Biochemist: The target is an antibiotic biosynthesis monooxygenase from Pseudomonadota.

Target sequence: MIHVIAIITAKPGKRAEILKNFKDNVPAVHAEKGCIEYGATVDVEGGPFAKFGPDTFVVVEKWETMEDLKAHGASEHMKAYGAKNKDLVANRAVHVLSPA

Starting minibinder: GFVLRPGESPEAAKRRFERYIGRLARRLKRRLREARAAGDAAEAKRLDDLVFALEMISGQRPNDMSIRAVEEILREAAQ

Predicted starting complex, target first:
């Protein structure tokens, strides 16, 4: 069981475009071997919670094995997705995690 | 190793870090091809995992965490 938290910061005004590209790619990712969870999240509206901000979204992922995650990263649909977003992303921080 | 420069913009530092990571990845990929050609499956697996770890850092700005992660990968690669 491998968990991934990917914190993606878009260039100003580009988050919606990246999220569209992300959403278009979701069916391909969900069909991958070992994909348990793969989805984008944003700050909740309102409330007293600390926020990442309007340019950031967080991808929450769960994979059966490290090999499944590696195959995901090497897939053609992820290469295409990355190419679409090349000039839209300001920063990304990817954390690969094990259950405690 | 990689060192941040006084006065360098975050975007310039990120581009320089990406080039640094790219050079390291190319060196490890060359060793990986050699290990595969030699039939050394254990070394090939080890090097492939290190290349993957470098690829996970790509796109991040250089900071204490990401720089240390690259240094750890290099230490493991040195055997």
């Amino acid at each position: 069981m491998i968990h991934v938290i990917a914190i993606i910061t878009a260039k100003p005004g580009k988050r919606a475009e990246i999220l569209k590209n992300f959403k278009d790619n979701v069916p391909a990712v969900h069909a991958e071997k070992g994909c348990i969870e793969y989805g984008a999240t944003v700050d909740v509206e309102g409330g007293p919670f600390a926020k990442f901000g309007p340019d950031t979204f967080v991808v929450v992922e769960k994979w059966e094995t490290m090999e499944d995650l590696k195959a995901h990263g090497a897939s053609e649909h992820m290469k295409a997705y990355g190419a679409k977003n090349k000039d839209l992303v300001a920063n990304r921080a990817v954390h690969v995690l094990s259950p405690a | 190793g990689f060192v941040l420069r006084p006065g360098e913009s975050p975007e310039a530092a990120k581009r320089r870090f990406e080039r640094y990571i790219g050079r390291l990845a190319r060196r490890l990929k060359r060793r990986l091809r050699e290990a595969r050609a030699a039939g050394d499956a254990a070394e090939a697996k080890r090097l492939d995992d290190l290349v993957f770890a470098l690829e996970m850092i790509s796109g991040q700005r250089p900071n204490d965490m990401s720089i240390r992660a690259v240094e750890e990968i290099l230490r493991e690669a040195a055997q």

Structural biologist: All structures and binding effects here are computed, not measured.

Biochemist: Is it true that F52E, M56V and R61H would leave binding unaffected?

Structural biologist: No, predicted binding drops. In the starting binder, Phe52 on helix 2 rests against the target's Met66, Leu69 and Lys70, Met56 meets target Val96, and loop residue Arg61 hydrogen-bonds through its backbone to target Asn91. The variant cannot be placed reliably, but glutamate probably suits that largely nonpolar patch poorly.

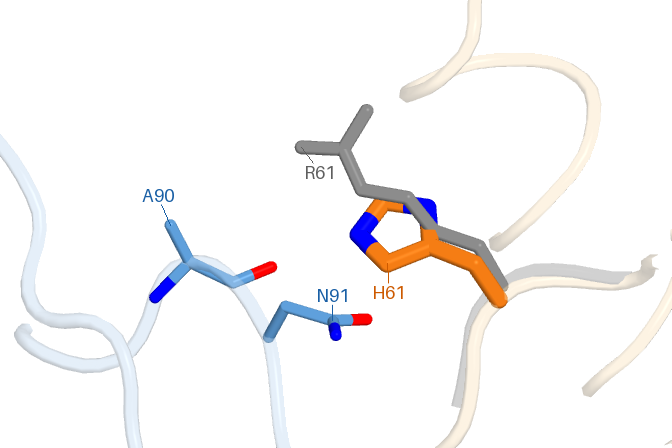
R61H overlaid on the earlier pose near target Ala90 and Asn91, with the old side chain gray, the new orange and target residues blue. Each close-up shows one of several predicted models, with close polar atoms joined by dashes; the text counts only contacts that most of the models share.

Biochemist: Do A25L, A38R, F52W and R61P improve recognition over the starting design?

Structural biologist: No, predicted recognition worsens, with no clear binding mode. The binder's Ala25 and Ala38, on helix 1, have no steady contacts to lose. Tryptophan may crowd Phe52's site, and proline may distort the loop.

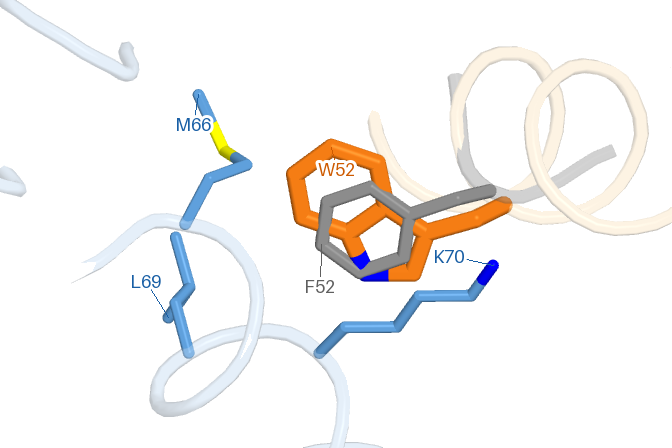
F52W beside target Met66, Leu69 and Lys70.

Biochemist: Will E55K, S58N and Q60M let the binder engage more strongly?

Structural biologist: No, about as strongly in the model, so the starting design stays. Binder Lys55 hydrogen-bonds to target Gly73, whereas Glu55 only grazes target Arg92. In the loop, Asn58 retains serine's backbone bond to Arg92, while Met60 keeps glutamine's contact with target Ala93 and adds a backbone bond to Arg92. Binder Met65 also meets target His95. These extra contacts bring no evident gain.

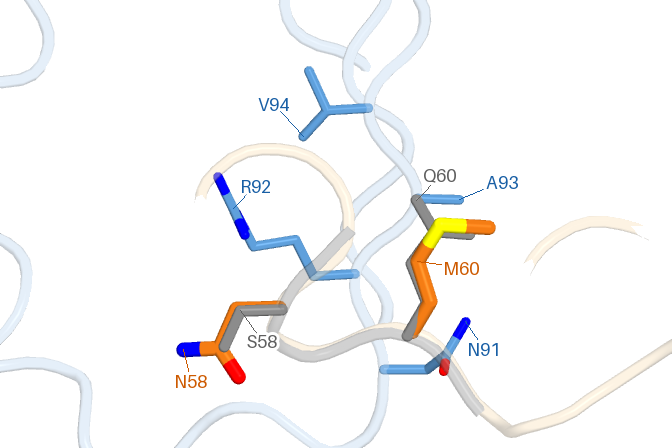
Q60M and S58N along target Asn91 to Val94.

Biochemist: Are V51I, F52W and R61P harmful or helpful to the complex?

Structural biologist: Harmful, by prediction, and the new contacts are uncertain. Binder Val51 has no regular partner. The tryptophan and proline again arrive together, so neither can be blamed alone.

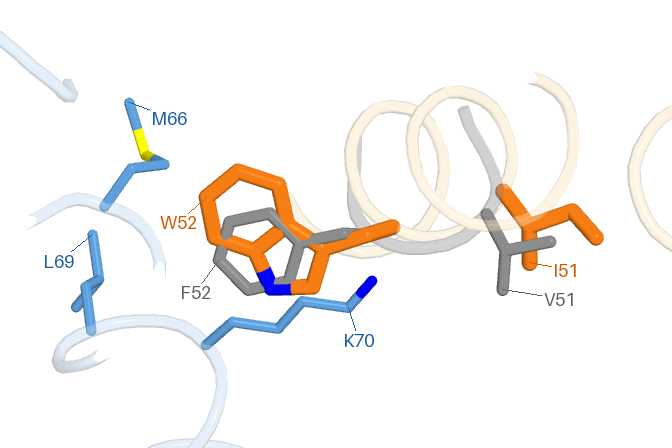
F52W and V51I with target Met66, Leu69 and Lys70.

Biochemist: Would K14L, F52D, E55A and G59N be worth keeping?

Structural biologist: No, computed binding declines, and no dependable complex emerges. Binder Glu55 and Gly59 only skim the target. Likelier costs are losing Lys14's hydrogen bond to the target's Ala90 backbone and trading Phe52's ring for a charge.

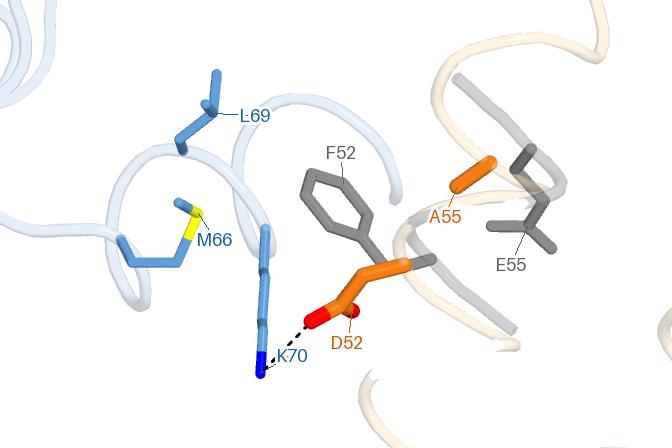
F52D and E55A with target Met66, Leu69 and Lys70.

Biochemist: What's the likely effect of D49N, F52L and R61V?

Structural biologist: A predicted loss in binding, with the arrangement unresolved. Asparagine cannot reproduce binder Asp49's salt bridge to target Lys70, leucine offers less surface than phenylalanine, and branched valine may constrain the loop beside target Asn91.

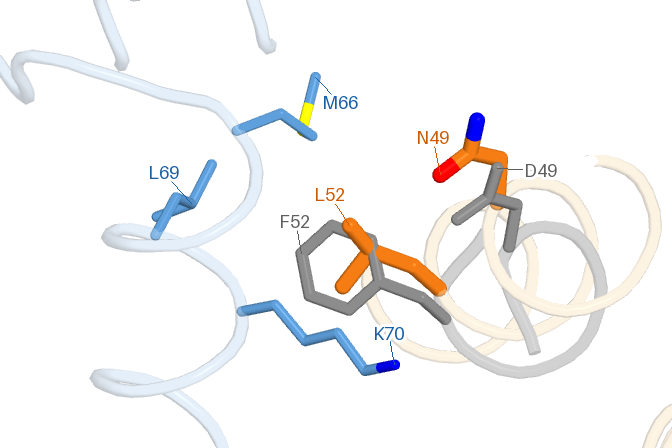
F52L and D49N near target Met66, Leu69 and Lys70.

Biochemist: Would D49E, F52Y and R61H leave binding unaffected?

Structural biologist: No, it is expected to drop, although the acid and aromatic ring that face target Lys70 are conserved in kind. Their exact shapes may matter, or histidine may fit poorly against target Asn91. Without a trustworthy structure, the cause stays open.

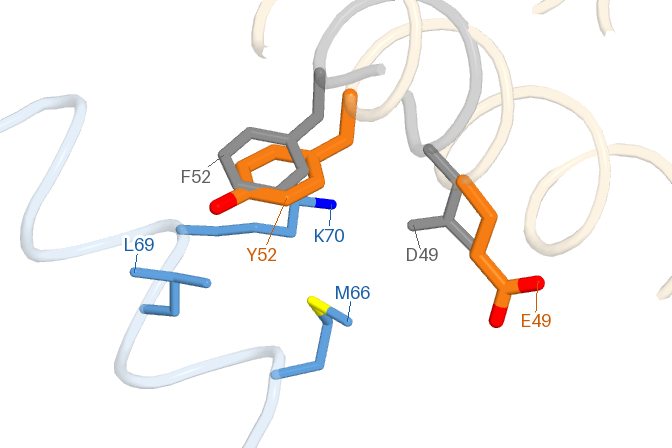
F52Y and D49E near target Met66, Leu69 and Lys70.

Biochemist: Do D49P, E55M and S58D improve recognition?

Structural biologist: No, modelled recognition worsens, and the binder's placement is unclear. Proline removes the salt bridge to target Lys70 and may bend helix 2. The other substitutions alter residues bordering target Arg92.

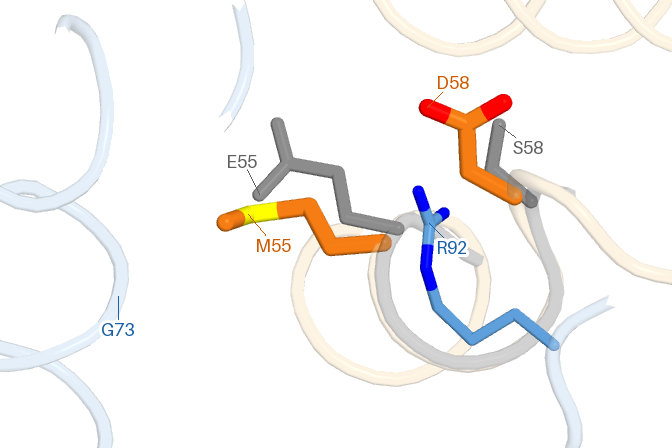
S58D and E55M with target Gly73 and Arg92.

Biochemist: Will M56D, G59E and R61S make the binder engage more strongly?

Structural biologist: No, less strongly, in a prediction with no settled geometry. Aspartate is a poor replacement for Met56's nonpolar contact with target Val96, though the loop substitutions beside target Asn91 and Arg92 could also contribute.

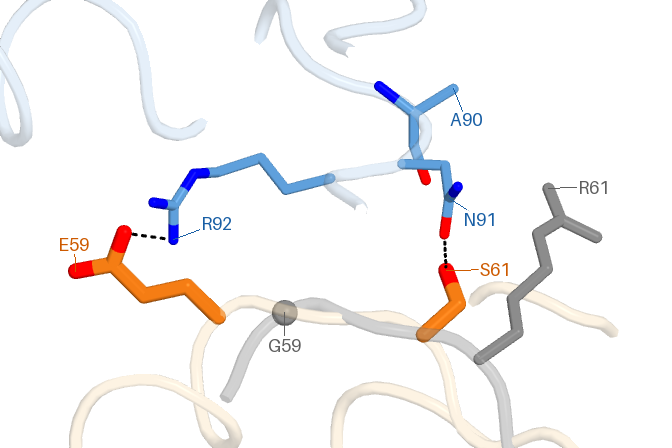
R61S and G59E beside target Ala90, Asn91 and Arg92.

Biochemist: Are D48I, E55K and Q60I harmful or helpful?

Structural biologist: They are predicted to be harmful. Isoleucine removes binder Asp48's salt bridge to target Lys70, and a branched side chain replaces Gln60 where it meets target Ala93. What the new residues touch is uncertain.

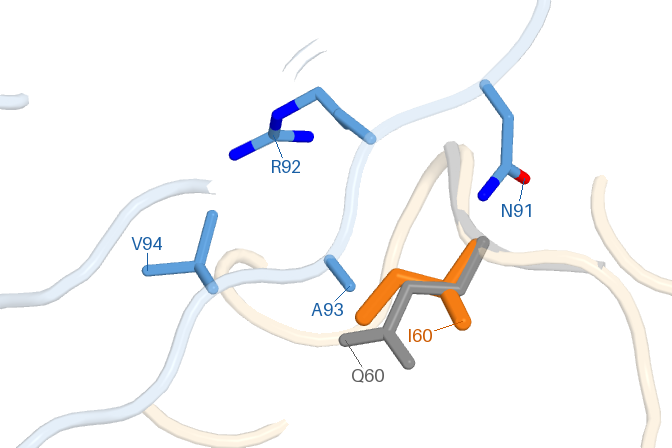
Q60I overlaid on the earlier pose, along target Asn91 to Val94.

Biochemist: If K14E, K45M and D48P were adopted, would they be worth keeping?

Structural biologist: No, expected binding declines, with no reliable fit. The original side chains bond to the target's Ala90, Glu67 and Lys70, respectively. All three links are probably lost, and proline may disrupt helix 2.

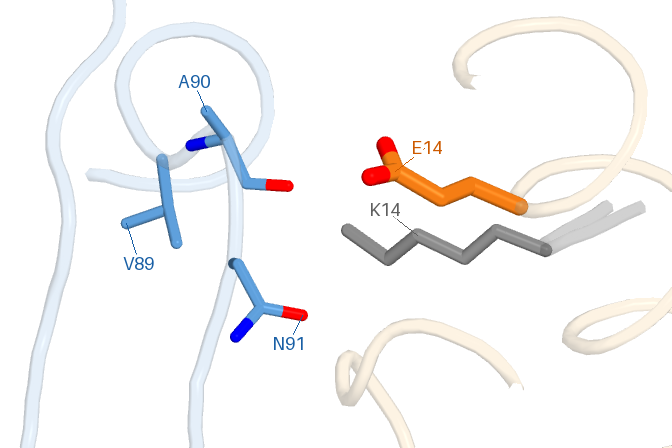
K14E near target Val89, Ala90 and Asn91.

Biochemist: What's the likely effect of D48R, S58Q and Q60D?

Structural biologist: A computed loss, so the starting binder remains the best design so far. The new interface is unresolved, but Arg48 plausibly repels target Lys70 where aspartate attracts it. The loop's contacts with target Arg92 and Ala93 may suffer too.

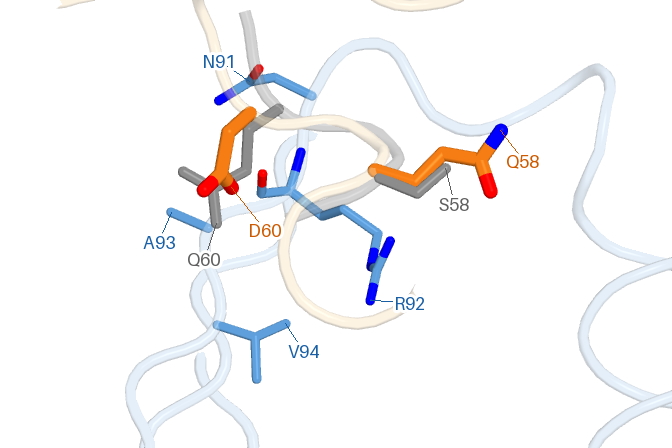
Q60D and S58Q along target Asn91 to Val94.

Biochemist: Is it true that I57L, G59E and Q60R would leave binding unaffected?

Structural biologist: No, predicted binding rises greatly, and all three are carried forward. Where Gly59 hardly reaches the target, Glu59 lies against target Arg92 and pairs with it backbone to backbone. Arg60 keeps the contact with target Ala93, while binder position 57 still has no steady partner. Binder Lys14 gains a hydrogen bond to the target's Val89 backbone, and Met65 on helix 3 meets target His95.

The loop seems better seated along the target's strand. However, G59E also appears in the poorer design with M56D and R61S, so the credit belongs to the combination.

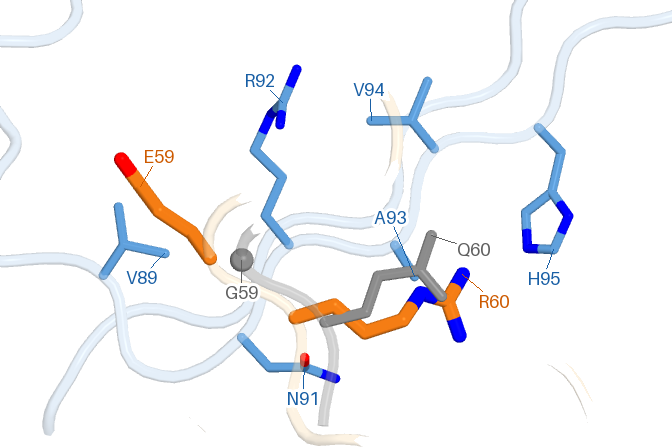
Q60R and G59E with target Val89 and Asn91 to His95.

Biochemist: Do K45N, E55M and E59A improve recognition over that design?

Structural biologist: No, predicted recognition worsens. Binder Asn45 loses lysine's salt bridge to target Glu67, and Met65 leaves target His95, either of which may explain it. Binder position 55 still just brushes target Arg92. Ala59 preserves both the packing and the backbone pairing with Arg92, so those contacts do not require glutamate.

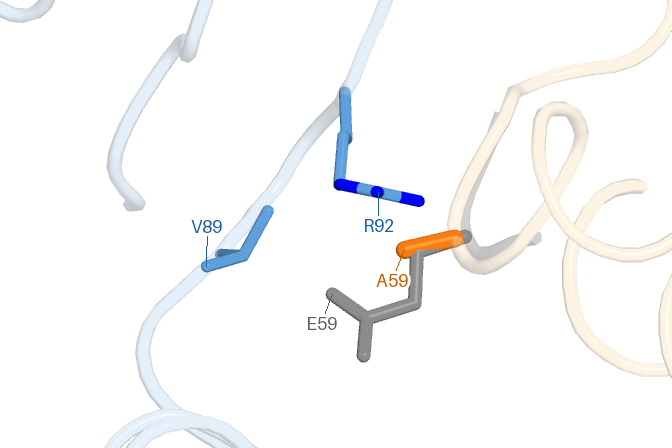
E59A beside target Val89 and Arg92.

Biochemist: Will R60K, R61E and M65G let the best design so far engage more strongly?

Structural biologist: No, far less strongly, according to the prediction. Binder Lys60 only grazes the strand where arginine rests on target Ala93. Gly65 loses the contact with target His95 and may loosen helix 3. Glu61 maintains the contacts with target Asn91, but binder Lys45's salt bridge disappears. New packing of binder Met56 on target Val94 and binder Glu59 on target Val89 does not compensate.

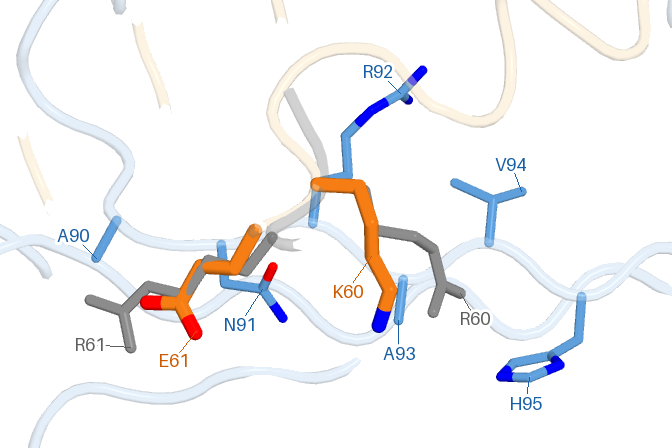
R60K and R61E along target Ala90 to His95.

Biochemist: Are K14F, S58A, R61K and E76R harmful or helpful?

Structural biologist: Helpful in the model, and all four are kept. Binder Phe14 gives up lysine's hydrogen bonds to target Val89 and Ala90. Ala58 and Lys61 retain the bonds to target Arg92 and Asn91, which use the binder's backbone and so can survive side-chain changes. Position 76, on helix 3, makes no lasting contact either way.

Meanwhile, binder Glu59 gains packing against target Val89, and Arg60 hydrogen-bonds to the target's Val94 backbone. The loop may fit more closely, though no single substitution can be credited.

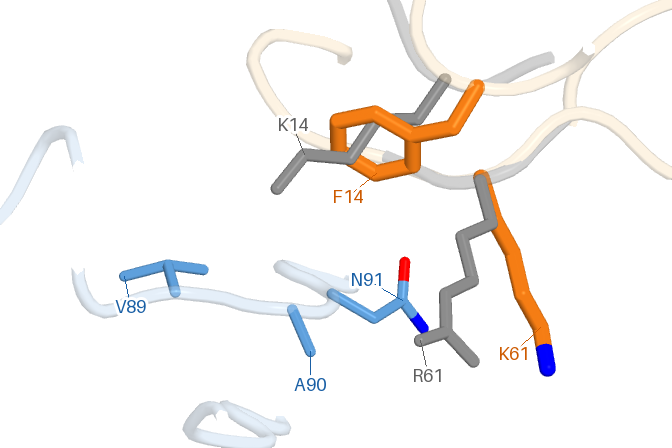
R61K and K14F near target Val89, Ala90 and Asn91.

Biochemist: If R15A, E71N and L74A were added, would they be worth keeping?

Structural biologist: Yes, predicted binding improves. Arg15 on binder helix 1 sits near target Lys11, so alanine plausibly relieves repulsion between positive charges. Positions 71 and 74 on helix 3 lack steady target contacts before and after, but indirect effects remain possible.

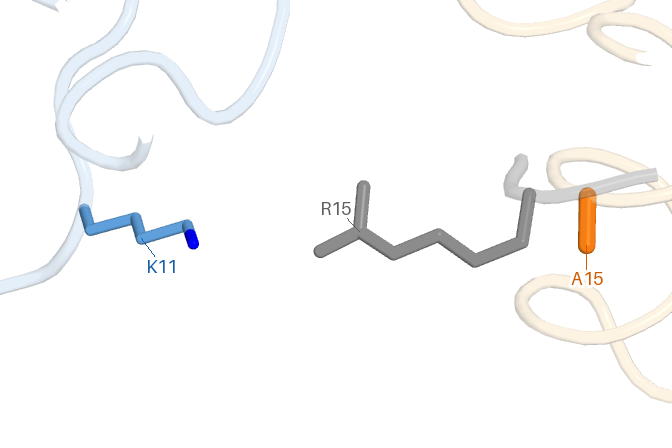
R15A with target Lys11.

Biochemist: Which design is best overall?

Structural biologist: That last one, predicted to bind far better than the start, with a confidently modelled interface. It carries K14F, R15A, I57L, S58A, G59E, Q60R, R61K, E71N, L74A and E76R.

Final sequence: GFVLRPGESPEAAFARFERYIGRLARRLKRRLREARAAGDAAEAKRLDDLVFALEMLAERKPNDMSIRAVNEIARRAAQ

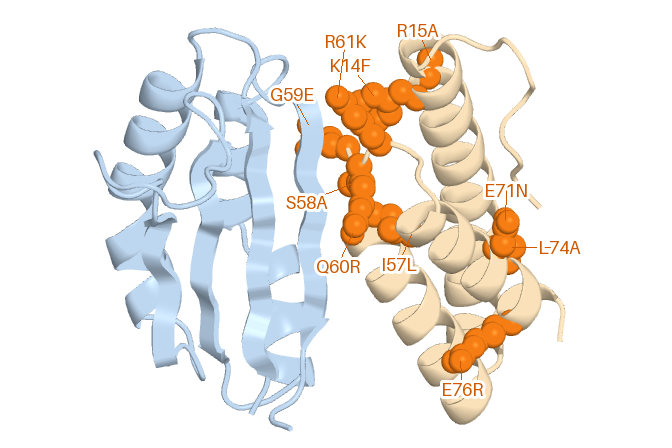
The final complex, with the target pale blue, the binder pale orange and side chains that differ from the start as orange spheres.

Biochemist: What does this target want from a binder?

Structural biologist: The predictions favor two contact regions, though every design changes several residues, so individual preferences are inferred. On binder helix 2, acidic Asp48 and Asp49 pair with target Lys70, Phe52 covers target Met66, Leu69 and Lys70, and nonpolar Met56 meets target Val96.

The binder's loop then follows the target's strand, with backbone hydrogen bonds from positions 58, 59 and 61, where some side-chain variation is tolerated. The favored combination has Glu59 against target Val89 and Arg92, Arg60 reaching target Ala93, Val94 and His95, and nonpolar Met65 against His95.

The predictions disfavor designs that replace Phe52, strip those helix 2 acids, put proline in the contacting helix or loop, or lose Arg60 and Met65 together. They also suggest keeping positive charge away from target Lys11.